# A nanobody interface with Cmr5

## The starting interface

The starting design was a 115-residue nanobody (VHH) modelled against a mostly helical face of Cmr5, a bacterial protein associated with the CRISPR type III-B/RAMP module.

Target sequence: MSTTESVAKTLDQRRAHHAWHAVQNAKNGVGPHKNQDPKKFGGQARKLPVRIMASGLGQALAFLKAKGYAPGLLIELADWVLDKRHNPESQEPKPDDTALLKRIINSDADFLRRATDEALAYLQWLNRFAEAEGLTEAEGD

Starting design: QLQLVESGGGLVQAGGSMRLSCAASRNIDLHIMGWHRQAPGKQRELVAKIFLDVGIYADSVKGRFTISRDNTKNTVYLQMNSLKVEDTAVYYCAAIDLDTKERYWGQGTQVTVSS

Here is the predicted structure of the unmutated complex.
């Protein structure tokens, strides 16, 4: 019998865990990242925080969706913000690449504010991993 | 400067098990840690990597090898089960600092799997 003391993860550790998995999936082209360029994932992830701060989360996500460069990024962000942040043990499938934007459109300003803060915090971890994995696009895109 | 020292390698029969250890000279909490291997005449290849408690594995070792870490000892492990002759290689511990992006390597430990 083995008794291991369990240490509860903080929210920030759970962000890092989800972001690490998301970056590995993007690098390997699996799951929501199938048939997508990993460098487009990294490049769009790097640009997204600035776009959020300049135009708000809704506009930034709509722009990313319209470009179509990294659907997997939209999916991973939606999965974290809408589900896995609140439900660490969730087995629900990941939402589609419009889910977070649709939720923003159909919710109030308090939701938008909370979702924005969380998206920015998550993207900090995501971008650290994406850069470490060589997925950051060259300047000029 | 981060120093990495591997241990636990040696000779083992096919089907057997072996555990490699990698001791780091300072805190590795914010490092991506990993194991690579190089067989004679071949290029060094990724075996497994880990951040926090989530390991990622090469297809050739998935299900047979487990990477883990002990944060209190600044040590990373590779548990190798169901070993095959093609697992014979020098195994290297690696680290990437998430802040500086510097990559560090250990000196390697030989694993030899005999039939």
């Amino acid at each position: 019998m083995s008794t291991t003391e369990s240490v509860a993860k903080t929210l920030d550790q759970r962000r890092a865990h989800h972001a690490w998995h998301a970056v590995q999936n993007a690098k390997n082209g699996v799951g929501p990242h199938k048939n997508q360029d990993p460098k487009k994932f990294g490049g769009q992830a790097r640009k997204l925080p600035v776009r959020i701060m300049a135009s708000g989360l809704g506009q930034a996500l709509a722009f990313l969706k319209a470009k179509g460069y990294a659907p997997g990024l939209l999916i991973e962000l939606a999965d974290w913000v809408l589900d896995k942040r609140h439900n660490p043990e969730s087995q629900e499938p990941k939402p589609d690449d419009t889910a977070l934007l649709k939720r923003i459109i159909n919710s109030d300003a308090d939701f938008l504010r909370r979702a924005t803060d969380e998206a920015l915090a998550y993207l900090q971890w995501l971008n650290r991993f994406a850069e470490a994995e060589g997925l950051t696009e060259a300047e000029g895109d | 400067q981060l120093q990495l020292v591997e241990s636990g390698g040696g000779l083992v029969q096919a089907g057997g098990s072996m555990r490699l250890s990698c001791a780091a000279s300072r805190n590795i909490d914010l490092h991506i840690m990993g194991w690579h291997r190089q067989a004679p005449g071949k290029q060094r290849e990724l075996v497994a990597k880990i951040f926090l408690d989530v390991g990622i594995y090469a297809d050739s070792v998935k299900g047979r090898f487990t990477i883990s870490r002990d944060n209190t000892k600044n040590t990373v492990y590779l548990q190798m089960n169901s070993l095959k002759v093609e697992d014979t290689a020098v195994y290297y511990c690696a680290a990437i600092d998430l802040d500086t992006k510097e990559r560090y390597w250990g000196q390697g430990t030989q694993v030899t799997v005999s039939s």

Residues are numbered sequentially along each chain, not by an antibody scheme. The structures, and every effect on binding described here, came from computation rather than experiment.

The binder's CDR2 loop set Phe51 against an aromatic patch formed by target Trp20, Trp125 and Phe129. Binder Ile32, Lys49, Val54 and Ile56 also gathered around target Trp20. Salt bridges joined binder Lys49, Asp53, Asp99 and Lys101 to target Glu133, Lys9, Arg128 and Glu131, respectively. Each variant was made from, and compared with, the working design, meaning the best design so far.

## The CDR1 and CDR3 contacts

The first variant combined Leu30Ile in CDR1 with Asp99Ser in CDR3. The leucine had rested on target Trp125, and the aspartate had paired with target Arg128. Weaker binding was computed for the pair, and the starting design stayed. No reliable pose emerged, so the loss of the salt bridge was only a possible cause.

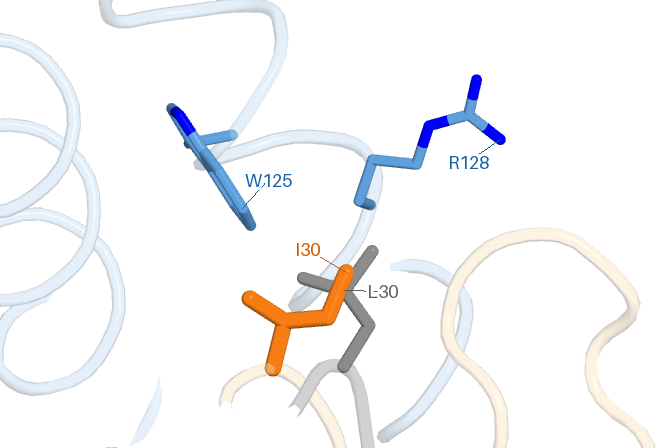
Leu30Ile near target Trp125 and Arg128, with the old side chain gray, the new one orange and target residues blue. In every panel, a dashed line is a polar contact in that particular model; the text counts only contacts that most of the models share.

Leu98Phe and Lys101Tyr placed aromatic rings in CDR3. The leucine had touched target Phe129, while the lysine had met target Ala132 and its charge partner Glu131. Predicted affinity was greatly diminished versus the working design, and neither substitution was kept. The variant could not be placed with confidence; added bulk or lost charge may have been responsible.

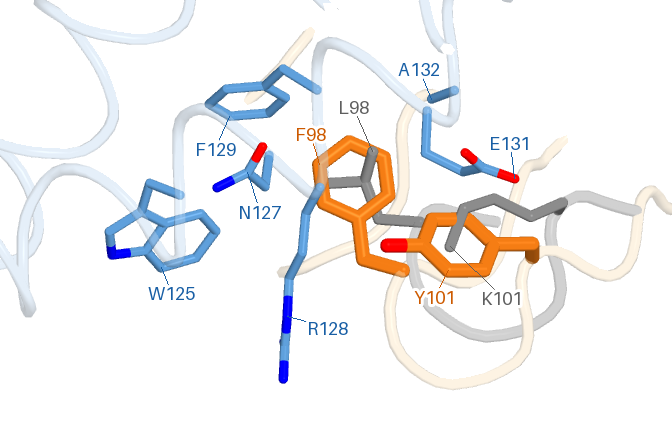
Leu98Phe and Lys101Tyr with target Arg128, Phe129, Glu131 and Ala132.

## Around target Trp20 and His21

Val54Ser changed a CDR2 residue that lay against target His17 and Trp20 and made a backbone hydrogen bond to the latter. With the working design as the baseline, it raised predicted affinity by a large margin and was carried forward. Serine kept the backbone bond and added a hydrogen bond to target His21, while binder Leu98 gained contact with target Arg128. A small hydroxyl side chain probably suited the neighbouring histidines better than a branched hydrocarbon.

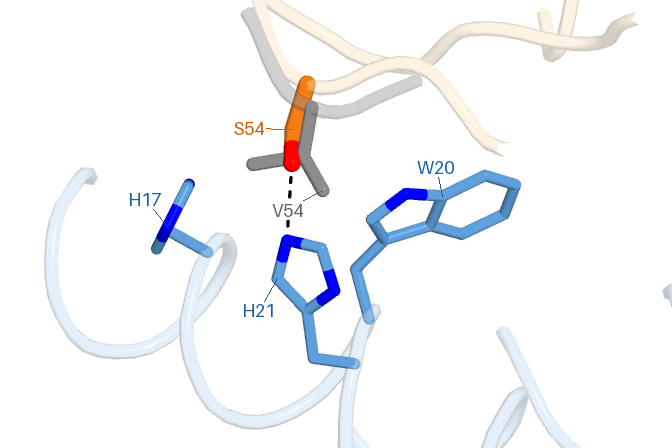
Val54Ser with target His17, Trp20 and His21.

Ile56His in CDR2 came with Leu98Gly in CDR3. The isoleucine had covered target Trp20 and Gln24, and the leucine target Arg128 and Phe129. The model expected binding to fall steeply, and the pair was dropped. There was no dependable pose to inspect, though removing hydrophobic side chains from both loops was a plausible cause.

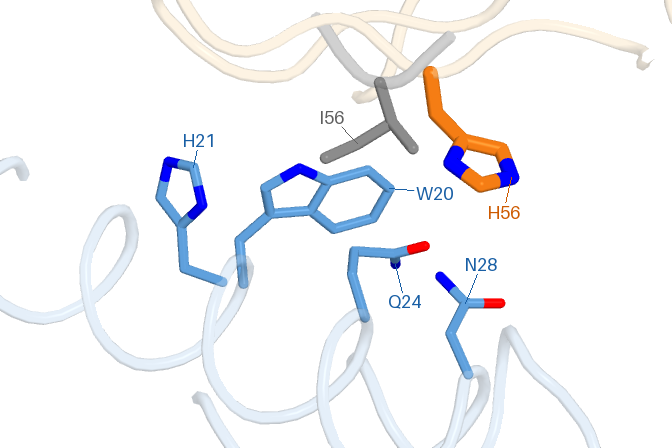
Ile56His with target Trp20, His21, Gln24 and Asn28.

Ile56Phe and Lys101Met replaced that same isoleucine and the lysine that had engaged target Glu131 and Ala132. The thing to know about this pair was that it strengthened the modelled interaction, and both substitutions were adopted. Phenylalanine kept the isoleucine's contacts and reached target His21. Methionine gave up the salt bridge but lay along target Arg128, Glu131 and Ala132. Binder Ile32, Phe51 and Ile96 also picked up target Phe129, Ala16 and Ala132, respectively. Broader packing likely helped, although the share of each substitution was unresolved.

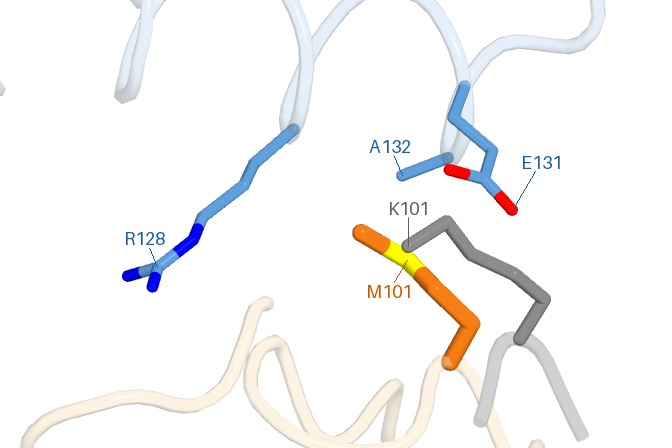
Lys101Met with target Arg128, Glu131 and Ala132.

Phe51Leu exchanged the ring that now sat among target Ala16, Trp20, Trp125 and Phe129 for an aliphatic side chain. Much weaker binding was computed, so the phenylalanine stayed. Leucine reached only target Trp20 and Phe129, and binder Ile32 lost touch with the latter. The smaller side chain apparently could not span the aromatic patch.

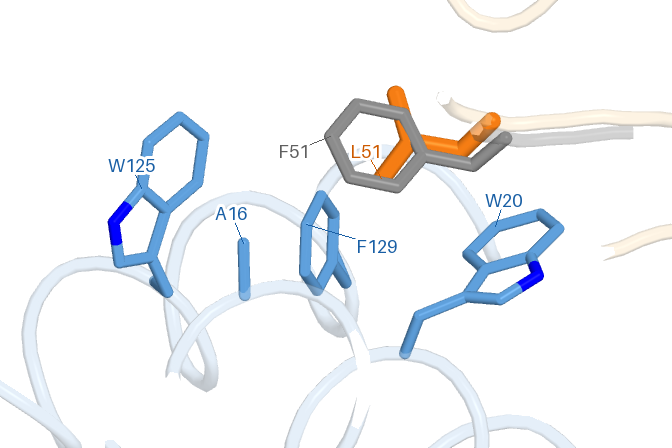
Phe51Leu with target Ala16, Trp20, Trp125 and Phe129.

Phe56Leu made the same exchange at the ring covering target Trp20, His21 and Gln24. Predicted affinity was diminished versus the working design, which stood. Leucine no longer reached target His21, and binder Ser54 lost its backbone hydrogen bond to target Trp20. This suggested that the ring both supplied contact and helped seat the neighbouring part of CDR2.

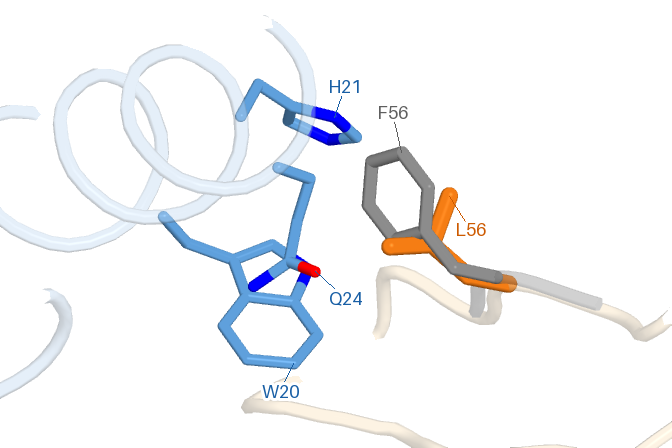
Phe56Leu with target Trp20, His21 and Gln24.

## CDR2 from target Lys9 to Gln24

Leu52Asn altered a residue that only grazed target Lys9, Gln13 and His17. It kept predicted affinity at about the working design's baseline and was not taken up. Asparagine merely brushed target Lys9, so probably neither side chain contributed much.

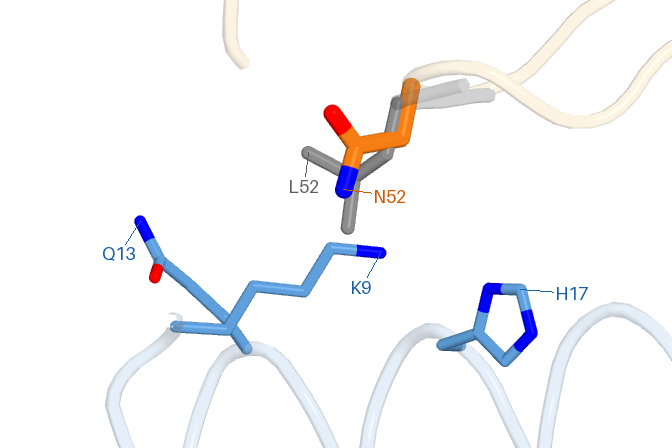
Leu52Asn with target Lys9, Gln13 and His17.

Phe51Trp was paired with Asp99Trp. The phenylalanine had occupied the aromatic patch, while the aspartate at this stage made only marginal contact with target Arg128. The model expected binding to fall sharply, and both were discarded. Binder Trp51 kept the same partners and Trp99 leaned on target Arg128, but binder Ile32 and Ile96 lost target Phe129 and Ala132. The larger rings may have displaced their neighbours, though the contacts did not fully explain so large a drop.

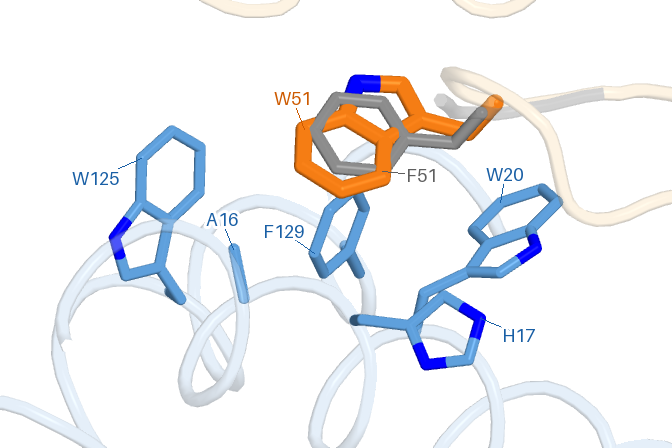
Phe51Trp with target Ala16, Trp20, Trp125 and Phe129.

Ser54Leu and Phe56Tyr came next. The serine had by now formed hydrogen bonds with target His17, His21 and, through the backbone, Trp20; the phenylalanine had covered target Trp20, His21 and Gln24. Together the substitutions greatly weakened the modelled interaction and were set aside. Leucine touched target His17 and Trp20 without hydrogen bonding. Tyrosine kept target Gln24 and bonded to Asn28 but left Trp20 and His21. That new bond apparently could not repay the losses.

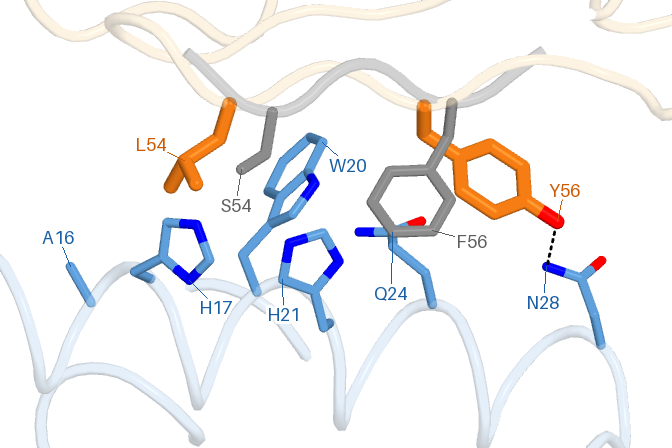
Ser54Leu and Phe56Tyr with target His17, Trp20, His21, Gln24 and Asn28.

Leu52Gln and Asp53Trp replaced the loosely engaged leucine and the aspartate paired with target Lys9. Tighter binding was computed, and both entered the working design. Glutamine hydrogen-bonded to the target backbone at Gln13 and His17, while tryptophan lay against target Lys9 and His17 and bonded to the histidine. Binder Leu30 and Leu98 regained target Trp125 and Arg128, whereas binder Ile32 and Phe51 lost target Phe129 and Ala16. Together, the new bonds and packing seemed to outweigh the salt bridge.

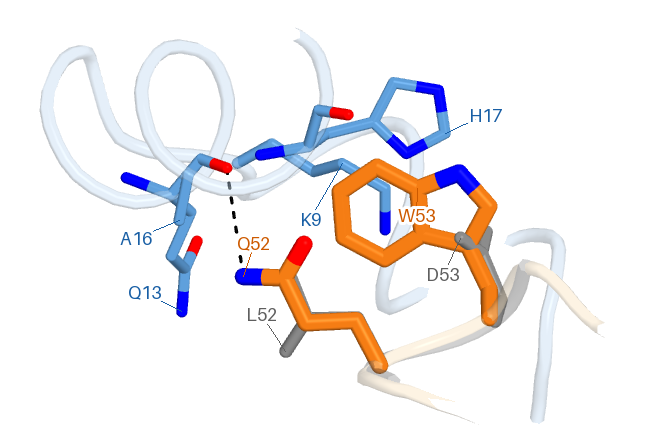
Leu52Gln and Asp53Trp with target Lys9, Gln13, Ala16 and His17.

Gln52His and Ser54Thr changed the glutamine bonded to the target backbone and the serine beside target His17, Trp20 and His21. Against the working design, they lowered predicted affinity and were not kept. Histidine found no stable contact, while threonine stayed against the same target residues but lacked the hydrogen bond to His21. Lost hydrogen bonding at either position could have accounted for the result.

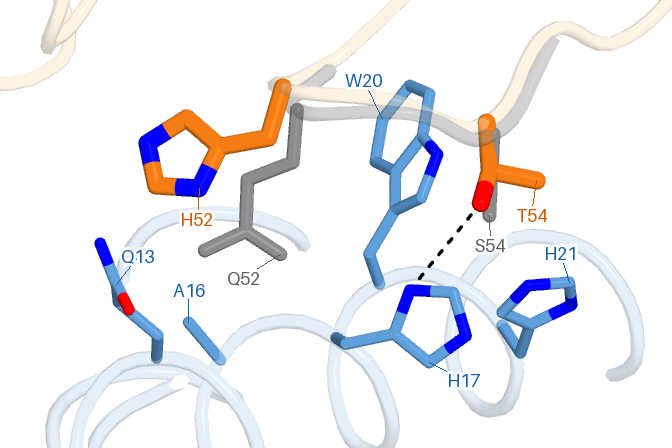
Gln52His and Ser54Thr with target Gln13, His17, Trp20 and His21.

Phe56Ile and Met101Asn replaced the ring over target Trp20, His21 and Gln24 and the methionine along target Arg128, Glu131 and Ala132. The model expected binding to fall, so the working design remained. Isoleucine missed target His21, asparagine retained only target Glu131, and binder Gln52 lost its bond to the backbone of target His17. Reduced packing at both sites was the likely reason.

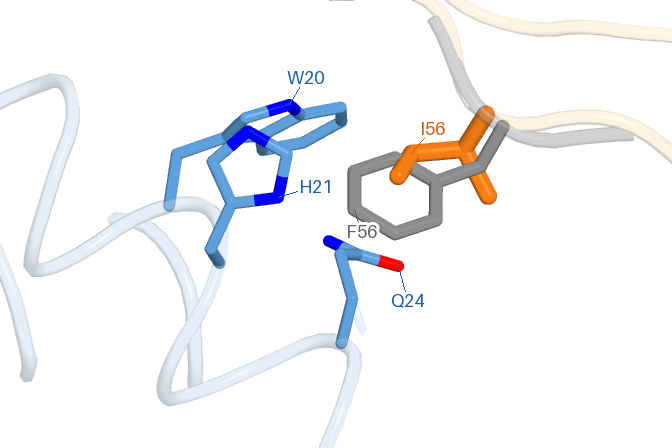
Phe56Ile with target Trp20, His21 and Gln24.

## The aromatic patch and its rim

Ile50Tyr and Phe51Tyr put adjacent tyrosines into CDR2. The isoleucine had scarcely reached target Trp20, whereas the phenylalanine had spanned target Trp20, Trp125 and Phe129. The main point was that the pair severely weakened the predicted interaction, and it was dropped. The pose was uncertain. A hydroxyl in the hydrophobic patch or crowding at binder position 50 might have been to blame.

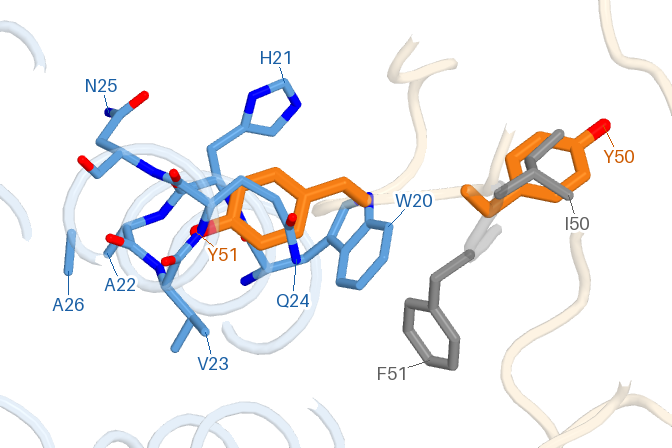
Ile50Tyr and Phe51Tyr laid onto the earlier design's pose, near target Trp20, His21 and Gln24.

Ile32Met in CDR1 accompanied Phe51Val. Both original residues had touched target Trp20, with the phenylalanine extending to Trp125 and Phe129. Far weaker binding was computed, and neither substitution was retained. No trustworthy placement was available, but valine was probably too short for the patch, as leucine had seemed to be. The methionine's effect could not be separated.

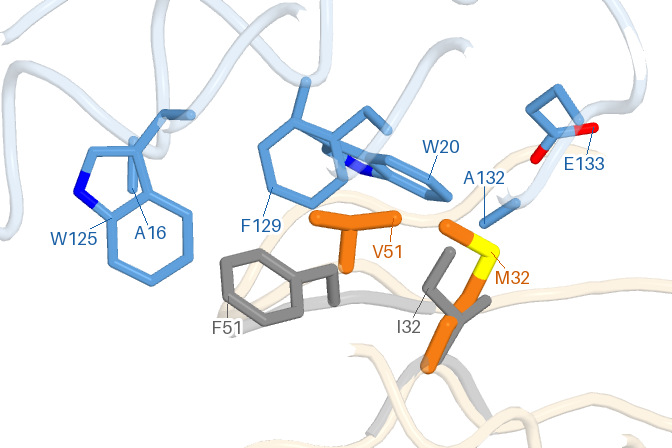
Ile32Met and Phe51Val laid onto the earlier design's pose, near target Trp20, Trp125 and Phe129.

Ile32Arg and Leu98His introduced polar side chains where isoleucine had met target Trp20 and leucine had met target Arg128 and Phe129. Predicted affinity ended far below that of the working design, which was left unchanged. The new contacts could not be assigned reliably. Polar groups may have been costly to bury against these rings, particularly the charged arginine.

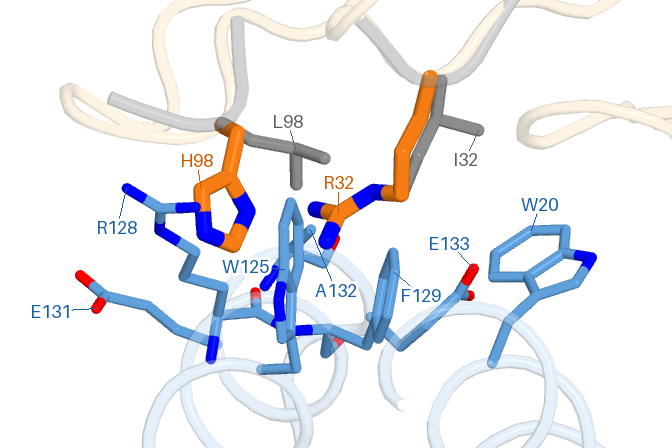
Ile32Arg and Leu98His laid onto the earlier design's pose, near target Trp20, Arg128 and Phe129.

Phe51Met swapped the ring on target Trp20, Trp125 and Phe129 for a flexible hydrophobic chain. With the working design as the baseline, it lowered predicted affinity greatly and was rejected. Like leucine, methionine held target Trp20 and Phe129 but missed Trp125, and binder Leu98 also lost target Arg128. Hydrophobicity alone seemed insufficient without the ring's breadth and flat shape.

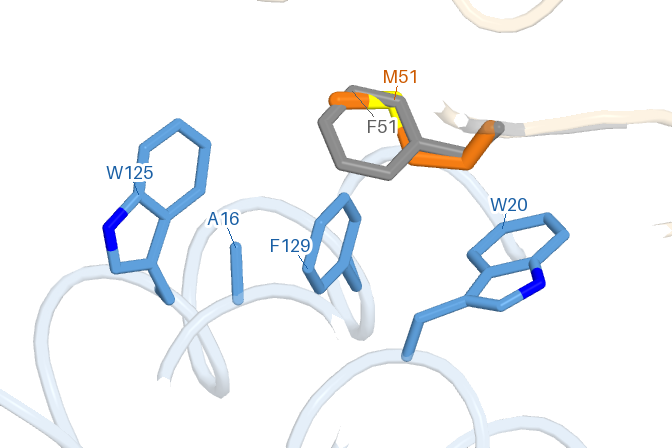
Phe51Met with target Ala16, Trp20, Trp125 and Phe129.

Lys49Gln was combined with Gln52Thr. The lysine had touched target Trp20, hydrogen-bonded to Gln24 and paired with Glu133, close to the like charge of target Lys27; the glutamine had bonded to the target backbone. The model expected binding to fall, and the pair was not adopted. Binder Gln49 kept only target Trp20, while Thr52 touched and bonded to target His17. Binder Ser54 and Phe56 also shifted their contacts. Any relief of charge repulsion was apparently outweighed by the lost polar interactions.

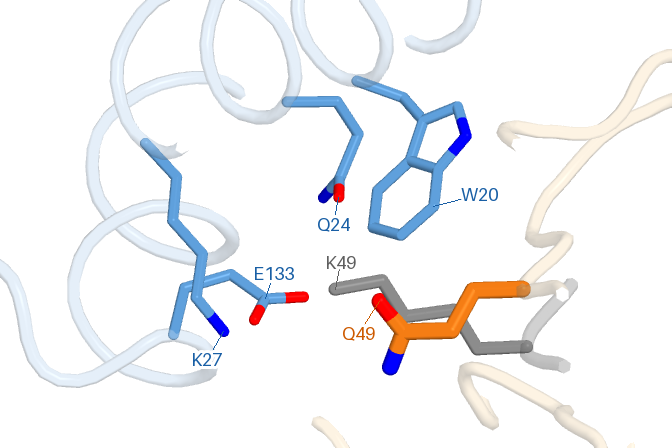
Lys49Gln with target Trp20, Gln24, Lys27 and Glu133.

## The whole interface

The best design of the series carried Leu52Gln, Asp53Trp, Val54Ser, Ile56Phe and Lys101Met. It was predicted to bind far better than the start, and its interface was modelled with confidence.

Final design: QLQLVESGGGLVQAGGSMRLSCAASRNIDLHIMGWHRQAPGKQRELVAKIFQWSGFYADSVKGRFTISRDNTKNTVYLQMNSLKVEDTAVYYCAAIDLDTMERYWGQGTQVTVSS

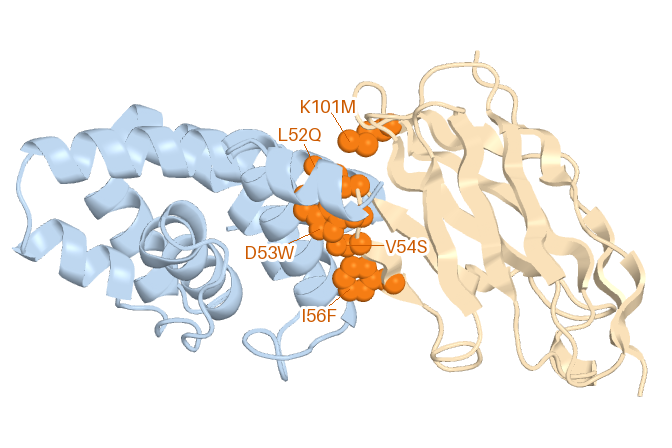
The final complex, with the target pale blue, the binder pale orange and side chains that differ from the start as orange spheres.

The predictions favored a binder centred on CDR2, with phenylalanine at position 51 spanning target Trp20, Trp125 and Phe129, another at 56 reaching target His21, and a small, hydrogen-bonding serine at 54. Single substitutions supported each of these preferences. Evidence from pairs was less specific, but favored glutamine at 52 for backbone hydrogen bonds, tryptophan at 53 over target Lys9 and His17, lysine at 49 opposite target Glu133, and nonaromatic hydrophobic side chains at binder positions 32, 98 and 101.

The predictions argued against replacing binder Phe51, enlarging Ser54, shrinking Phe56 or making Ile32 and Leu98 polar. Salt bridges at binder positions 53 and 101 appeared exchangeable for broader packing, whereas every variant that replaced Lys49 or Asp99, always alongside another substitution, had weaker predicted binding.